Designing a minibinder against a zinc ribbon domain-containing protein

The site on this zinc ribbon domain-containing protein mixes aromatic rings with small polar side chains and charges of both signs. A binder has to cover the greasy parts while accommodating polar groups that would otherwise be surrounded by water. Every structure and binding outcome described here is a computational prediction, not a measurement.

Target sequence: MSDRKTRICALCKSQYQFCPQCSPDDAKKPTWYFTFCSENCHDIYALTSGYEDGRIKDIDAKAKLQKLDLSKLENFGQSYKLSIAEINEAKKPMIKIKSVSKTPTENVDDKKRKRL

Starting binder sequence: SEFYEILKELARKGKISYEELKEVYEKLKKMKEEMDDDDEEAKALEAFIDFIEGYIEDAEVKGKKIVDARFLVRPFLKAMRD

This is the structural model for those sequences.
Amino acid sequence: MSDRKTRICALCKSQYQFCPQCSPDDAKKPTWYFTFCSENCHDIYALTSGYEDGRIKDIDAKAKLQKLDLSKLENFGQSYKLSIAEINEAKKPMIKIKSVSKTPTENVDDKKRKRL
Amino acid sequence: SEFYEILKELARKGKISYEELKEVYEKLKKMKEEMDDDDEEAKALEAFIDFIEGYIEDAEVKGKKIVDARFLVRPFLKAMRD
Repeated sequence: MSDRKTRICALCKSQYQFCPQCSPDDAKKPTWYFTFCSENCHDIYALTSGYEDGRIKDIDAKAKLQKLDLSKLENFGQSYKLSIAEINEAKKPMIKIKSVSKTPTENVDDKKRKRL
Repeated sequence: SEFYEILKELARKGKISYEELKEVYEKLKKMKEEMDDDDEEAKALEAFIDFIEGYIEDAEVKGKKIVDARFLVRPFLKAMRD
């Protein structure tokens, strides 16, 4: 019920509690607990963000993603799901013919996306 | 929208002062007061105000003068696209 102490994880949508004003233990925790319910969700966010920004290559991101818990993937926002799918399809660059092409599998308005 | 532009600017800046975060918070609250409750943007704005409040409280408790606005804003920008 406590509105400020009960939060919703930006990744998995789980409810959790974090109140640094209420608890010395919470006051010691990283600021990202205002946004993510767990280190796992924070790490997934950081990984997908790094991948999306070009700071982490897809192959490296895949290796790190395999160490994380994706059991709640169905609850993630669409942009996270898309990035995770791209990361999971990373292999050796042998698969370029399908990922860079103007394939008919493009969603509507896919021209914008495939150009990004 | 003005709300979306504020989010984009925060994400672009990355790190901002605690005082700047408070200014954004007050501006967003005022914007929320001018919106209808059933507006989709009003619902998103309310959720973001909640996140900002948390970051402001954290900065006060820990004595932080700089806040990582990109880390706060980016998950919310992704949610707005979804």

The 82-residue binder meets the target mainly through its third and fourth helices. Each round makes one edit to the parent sequence, meaning the best binder so far.

1. Binder Glu57, in helix 3, forms a salt bridge with target Arg4 and rests against Gln21. Is Glu57 to Asp positive, negative or null for predicted affinity? Positive, most likely, and the edit joins the parent sequence. The shorter side chain loses the salt bridge and only grazes Gln21, so the contacts do not explain the gain.

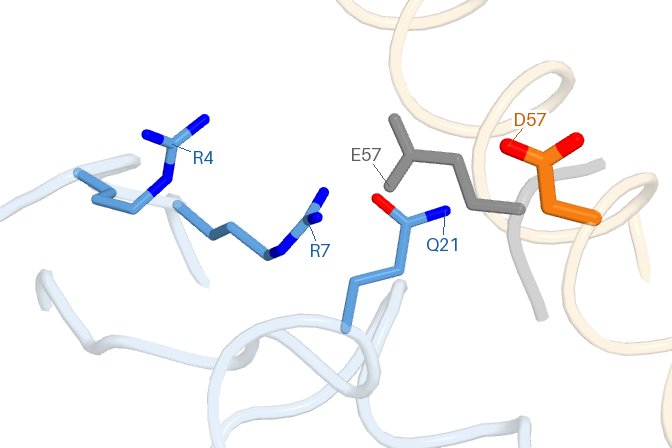
Glu57 to Asp, with the old side chain in gray, the new one in orange, and target Arg4, Arg7 and Gln21 in blue. Each close-up shows one of several predicted models, with close polar atoms joined by dashes; the text goes by what most predictions agree on, which may be fewer bonds.

2. Binder Tyr55, in helix 3, lies against target Thr31. How does Tyr55 to Leu affect the bound state? The modelled complex is destabilised, so tyrosine stays. Leucine makes only a glancing contact with target Phe34, which suggests that it lacks the reach to replace the ring.

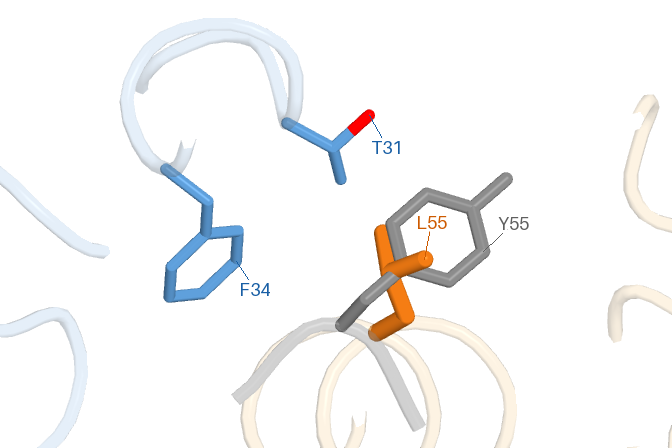
Tyr55 to Leu, with target Thr31 and Phe34.

3. Binder Arg74, in helix 4, lies along target Tyr45 and Ser49 and forms salt bridges with Glu52 and Asp53. Would the Arg74 to Tyr variant outcompete the parent sequence? No, it is predicted to lose by a wide margin and is dropped. The binder can no longer be placed reliably on the target, plausibly because a neutral ring cannot pair with the acids as arginine does.

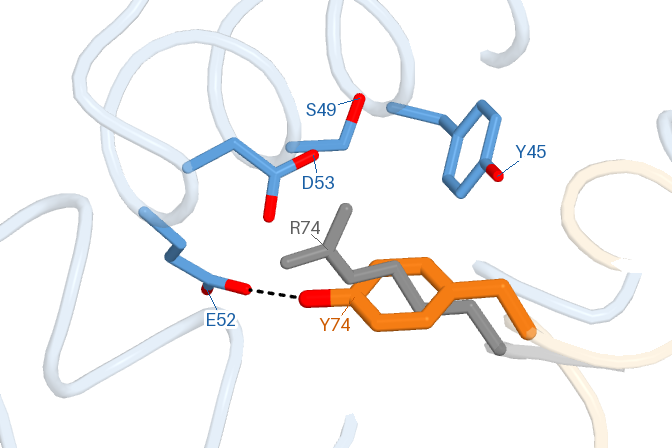
Arg74 to Tyr, with target Tyr45, Ser49, Glu52 and Asp53.

4. Binder Lys62, in helix 3, donates a hydrogen bond to the backbone of target Lys29. Does Lys62 to Ser leave binding intact? No, it impairs predicted binding, and lysine remains. Serine finds no lasting partner, and binder Tyr55 loses its contact with target Thr31. The new side chain is probably too short to reach the target backbone.

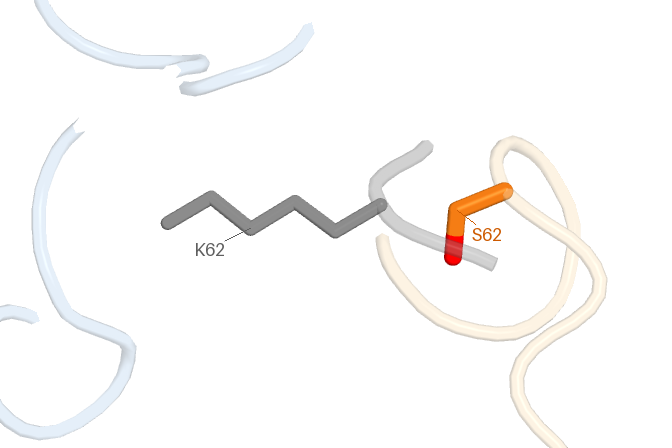
Lys62 to Ser, with the old binder overlaid on the new pose.

5. Binder Lys78, in helix 4, forms a salt bridge with target Glu52, hydrogen-bonds to Ser79 and leans on Tyr80. Where does the Lys78 to Glu variant stand relative to the parent sequence? Far behind in predicted binding, so it is set aside. No dependable bound arrangement emerges. A likely cause is repulsion between the new carboxylate and target Glu52.

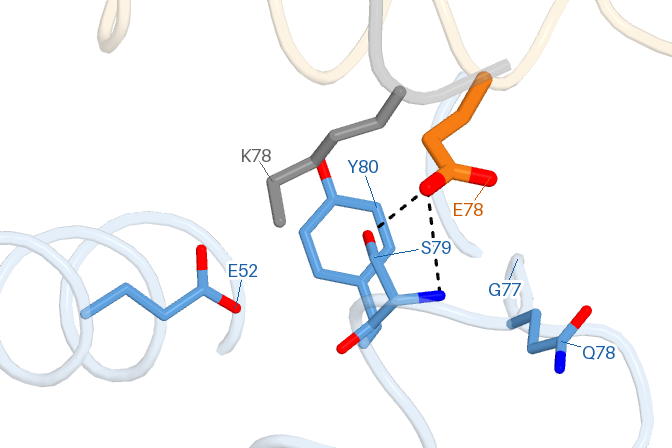
Lys78 to Glu, with target Glu52, Ser79 and Tyr80.

6. Asp82, in the loop that ends the binder, touches target Gly77 and Gln78 and hydrogen-bonds to the backbone of Gln78 and Ser79. Does Asp82 to Asn rate as positive, negative or null for computed affinity? Strongly negative, most likely, and the parent sequence is unchanged. The binder's position becomes uncertain, leaving no contacts to explain why a neutral amide of similar size costs so much here.

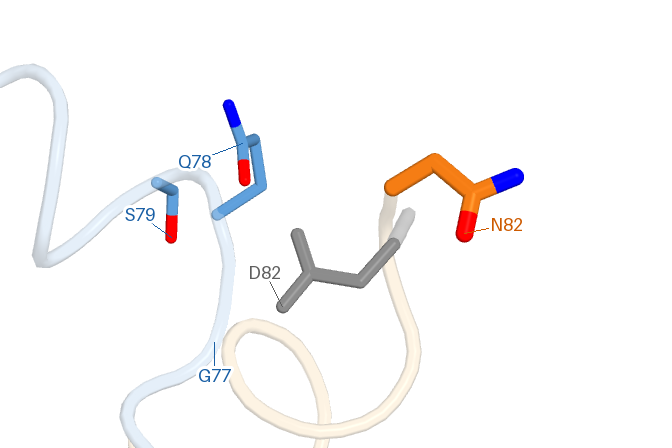
Asp82 to Asn, with target Gly77, Gln78 and Ser79.

7. Binder Glu60, in helix 3, has no consistent contact with the target. What does Glu60 to Lys do to the bound state? The modelled complex is stabilised, and the edit is kept. Lysine finds no partner either, but binder Asp58 now settles against target Thr31. The benefit may be indirect, perhaps through a better charge balance near the binder's own Asp57 and Asp58.

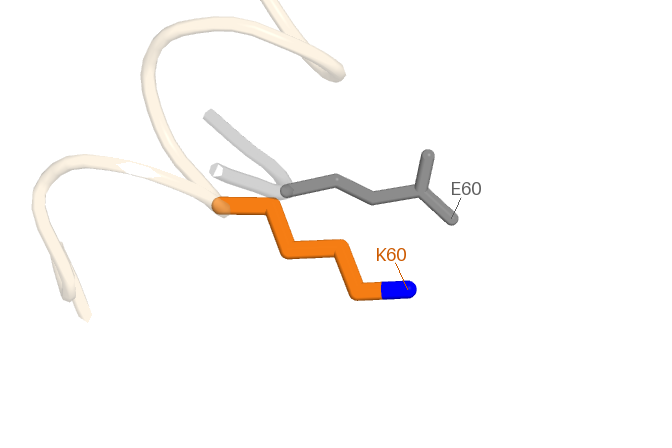
Glu60 to Lys, with no target residue near enough to show.

8. Binder Asp50, in helix 3, makes a salt bridge with target Lys5. Would the Asp50 to Met variant beat the parent sequence to the target? No, it is expected to lose, so aspartate stays. Methionine does not engage the target, and binder Asp58 loses its close fit against target Thr31. Giving up a charge pair with nothing in return probably accounts for the decline.

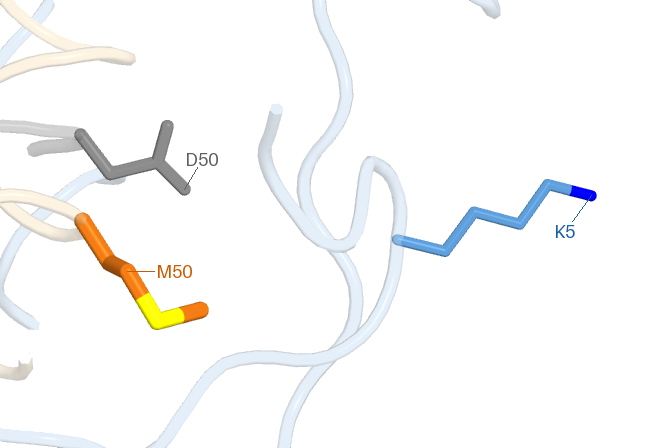
Asp50 to Met, with target Lys5.

9. Binder Leu77, in helix 4, makes no regular contact with the target. Is binding preserved after Leu77 to Arg? No, predicted binding is severely impaired, and the edit is discarded. Arginine also stays clear of the target, yet the interface shifts. Binder Phe71, Pro75 and Asp82 gain contacts, while Asp58 lets go of target Thr31 and the Phe71 backbone loses a hydrogen bond to target Tyr45. Leucine may support the binder's own fold in a way that a charged side chain cannot.

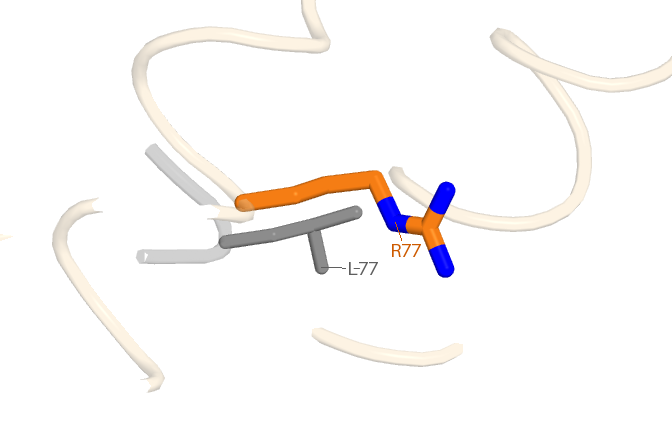
Leu77 to Arg, with no target residue close enough to appear.

10. Binder Lys62 still hydrogen-bonds to the backbone of target Lys29. Where does Lys62 to Met place the design? Behind the parent sequence in predicted binding, so lysine is retained. Methionine nestles among target Phe18, Pro20, Ala27 and Thr31. Meanwhile binder Asp58 trades target Thr31 for a salt bridge with Arg7, and binder Asp50 loses target Lys5. Both serine and methionine give up the backbone hydrogen bond, which may help keep helix 3 in position.

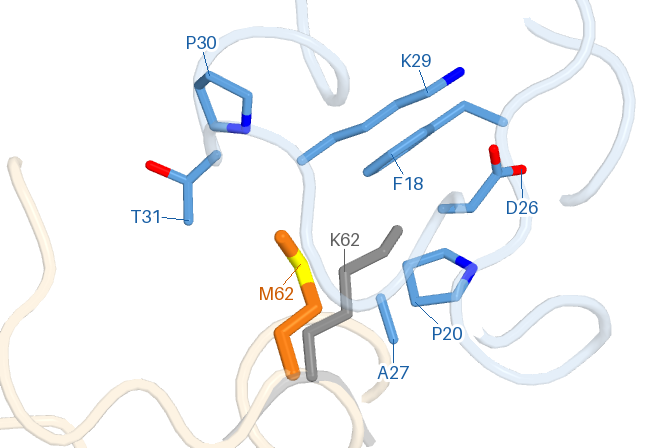
Lys62 to Met, with the old binder overlaid on the new pose near target Phe18, Pro20, Ala27, Lys29 and Thr31.

11. Binder Phe51, in helix 3, sits against target Phe34. Is Phe51 to Leu positive, negative or null for predicted affinity? Strongly positive, most likely, and leucine enters the parent sequence. It keeps the Phe34 contact, while binder Tyr55 and Lys64 gain hydrogen bonds to target Thr35 and Thr31, respectively. Binder Arg74 loses one to target Ser49. The smaller hydrophobic side chain may let helix 3 seat better, bringing its polar neighbours within reach of their partners.

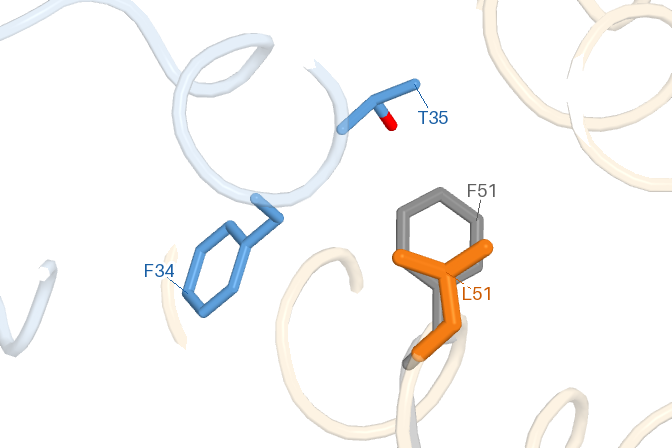
Phe51 to Leu, with target Phe34 and Thr35.

12. Binder Phe71, in helix 4, fits against target His42, Tyr45 and Ala46. How would you describe the effect of Phe71 to Tyr on the bound state? The modelled complex is greatly destabilised, so phenylalanine stays. Tyrosine touches target Trp32, Phe36, His42 and Tyr45, hydrogen-bonds to His42 and makes a backbone hydrogen bond to target Thr35. These additions do not explain the loss, though burying a hydroxyl may cost more than the new bonds repay.

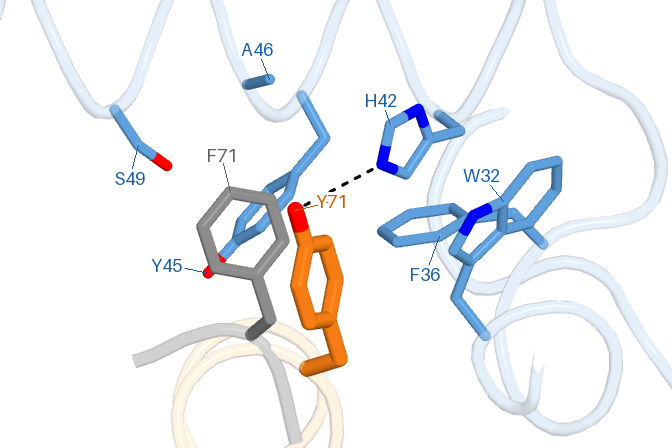
Phe71 to Tyr, with target Trp32, Phe36, His42, Tyr45 and Ala46.

13. Binder Lys78 now pairs with target Glu52 and lies against Tyr80. Would the Lys78 to Met variant outcompete the parent sequence? Plausibly not; they look evenly matched in the predictions, and lysine is kept. Methionine preserves the Tyr80 contact without the salt bridge. That bridge therefore seems dispensable, which supports repulsion as the trouble with glutamate in round 5.

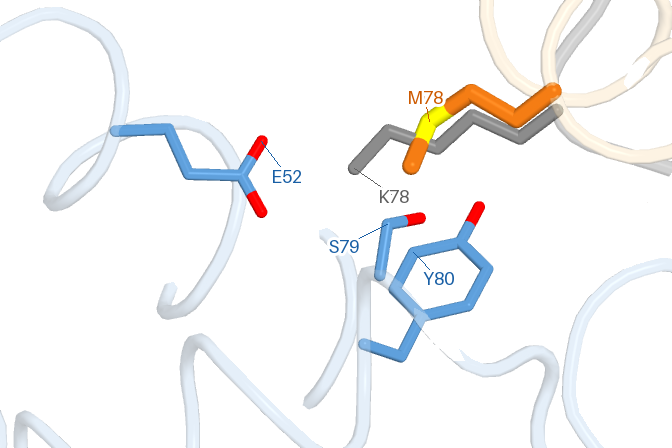
Lys78 to Met, with target Glu52, Ser79 and Tyr80.

14. Binder Asp58, in helix 3, hydrogen-bonds to target Thr31 and rests against both Thr31 and Phe34. Does Asp58 to Ile leave binding intact? No, predicted binding falls sharply, and the edit is rejected. Isoleucine meets target Pro20 and Phe34 but leaves Thr31. Although hydrogen bonds appear elsewhere, binder Tyr55, Lys62 and Lys64 lose theirs, suggesting that aspartate helps organise this polar network.

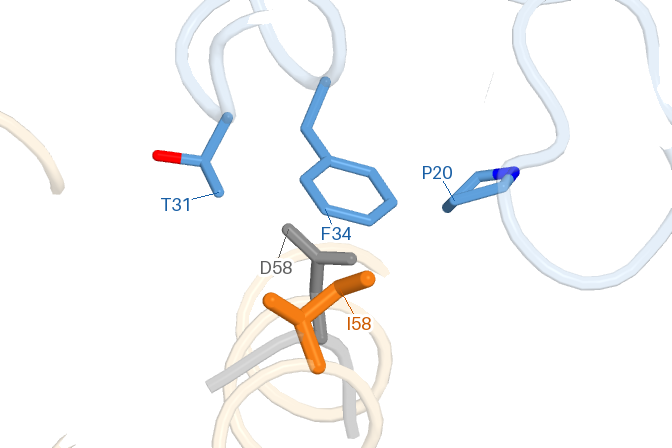
Asp58 to Ile, with target Pro20, Thr31 and Phe34.

15. In the current parent sequence, binder Arg74 touches target Tyr45 and forms a salt bridge with Asp53. Where does the Arg74 to Tyr variant stand this time? Behind the parent sequence in predicted binding, so arginine stays. Tyrosine now has a defined place against target Tyr45, Ser49, Glu52 and Leu116, with a hydrogen bond to Glu52. These contacts apparently cannot replace a positive charge beside the target's acids.

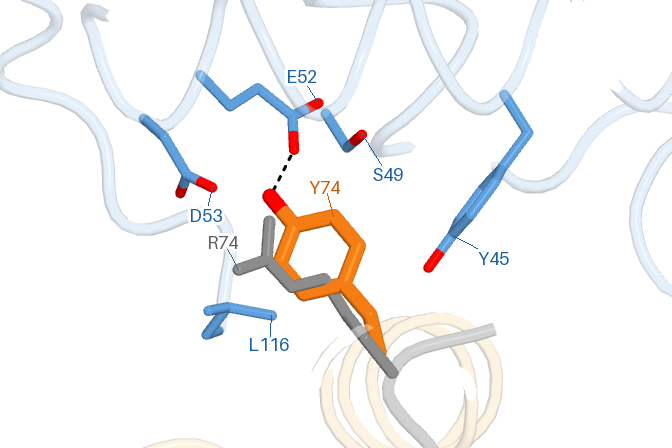
Arg74 to Tyr, with target Tyr45, Ser49, Glu52, Asp53 and Leu116.

16. Binder Gly54, in helix 3, just brushes target Phe34. Would you rate Gly54 to Ala as positive, negative or null for computed affinity? Null, most likely, and glycine remains. The added methyl group rests on Phe34 and other contacts form, but binder Tyr55 and Asp58 lose their hydrogen bonds to target Thr35 and Thr31. The gains and losses may simply cancel.

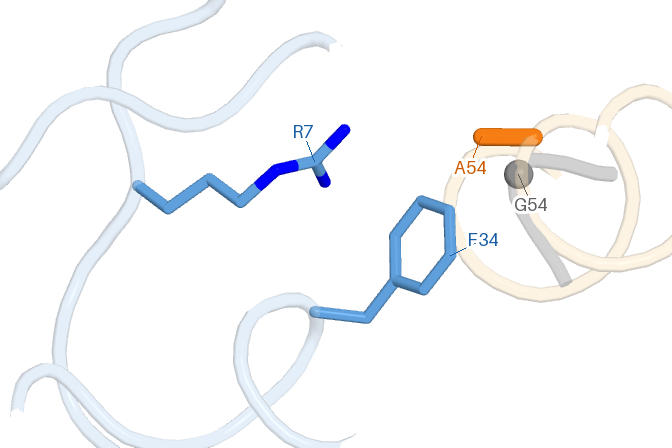
Gly54 to Ala, with target Arg7 and Phe34.

17. Binder Asp82 now touches only target Gly77. How does Asp82 to Asn affect the bound state in this setting? The modelled complex is stabilised, and the edit is adopted. Asparagine lightly contacts target Lys13, Gly77 and Gln78. Binder Ala79 gains a contact with target Ala10 and a backbone hydrogen bond to Lys13, and binder Phe71 reaches target Trp32. Unlike in round 6, the aspartate has no hydrogen bonds to the target to lose, which may be why the same edit fares differently.

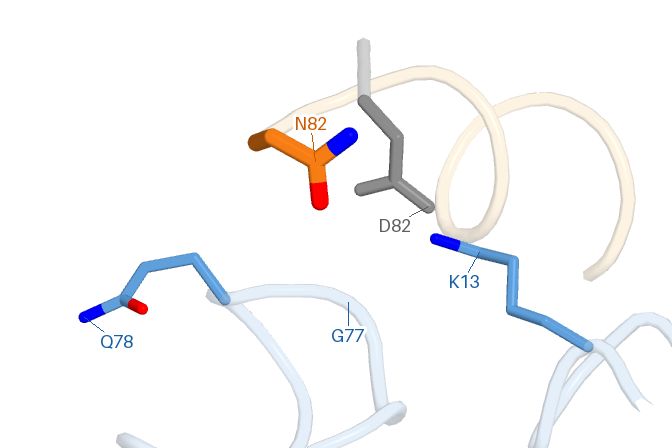
Asp82 to Asn, with target Lys13, Gly77 and Gln78.

18. Binder Phe71 now sits among target Trp32, Thr35, Phe36, His42 and Tyr45. Would the Phe71 to Val variant win the target from the parent sequence? No, it is predicted to lose heavily and is dropped. Valine holds no lasting contact, binder Tyr55 loses its hydrogen bond to target Thr35, and binder Arg70 loses its salt bridge with target Asp53. Valine is probably too small to fill this aromatic pocket.

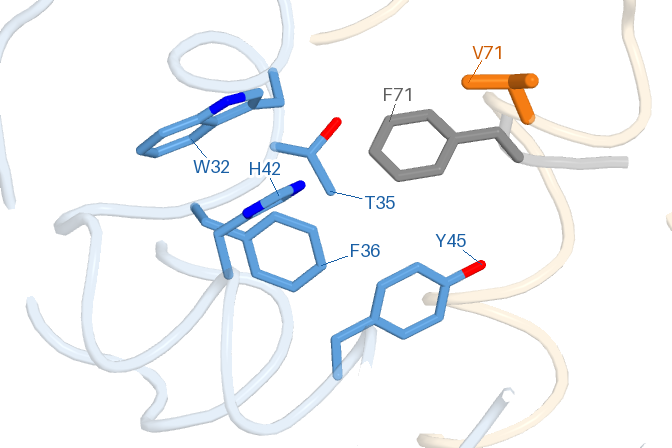
Phe71 to Val, with target Trp32, Thr35, Phe36, His42 and Tyr45.

The best design combines Phe51 to Leu, Glu57 to Asp, Glu60 to Lys and Asp82 to Asn. It is predicted to bind far better than the starting design, and its interface is modelled with confidence.

Final binder sequence: SEFYEILKELARKGKISYEELKEVYEKLKKMKEEMDDDDEEAKALEAFIDLIEGYIDDAKVKGKKIVDARFLVRPFLKAMRN

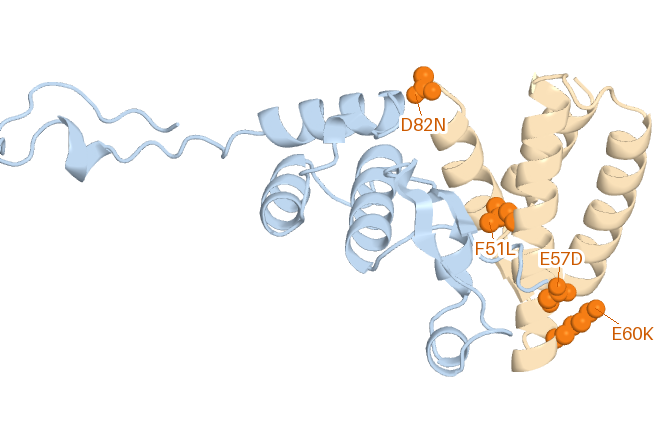
The whole final complex, with the target in pale blue, the binder in pale orange and the side chains that differ from the start as orange spheres.

On binder helix 4, the predictions favour phenylalanine at position 71, in the pocket lined by target Trp32, Phe36, His42 and Tyr45, with binder Pro75 alongside. They also favour arginine at 74, facing target Glu52 and Asp53. Binder position 78 accepts lysine or methionine against target Tyr80, while asparagine at 82 helps only in the later sequence background.

On binder helix 3, they favour leucine at 51 against target Phe34, with Tyr55 and Asp58 meeting the patch around target Thr31 and Thr35, helped by binder Lys64 in the next loop. Binder Asp50, Asp57, Lys60 and Lys62 are preferred over the alternatives tried, although none is among the final contacts.

The predictions argue against shrinking binder Phe71 or adding a hydroxyl to it, placing an acid at 78 or arginine at 77, and exchanging the charged residues at 50, 58, 62 or 74 for greasier ones. At this site, extra contacts alone do not ensure better predicted binding.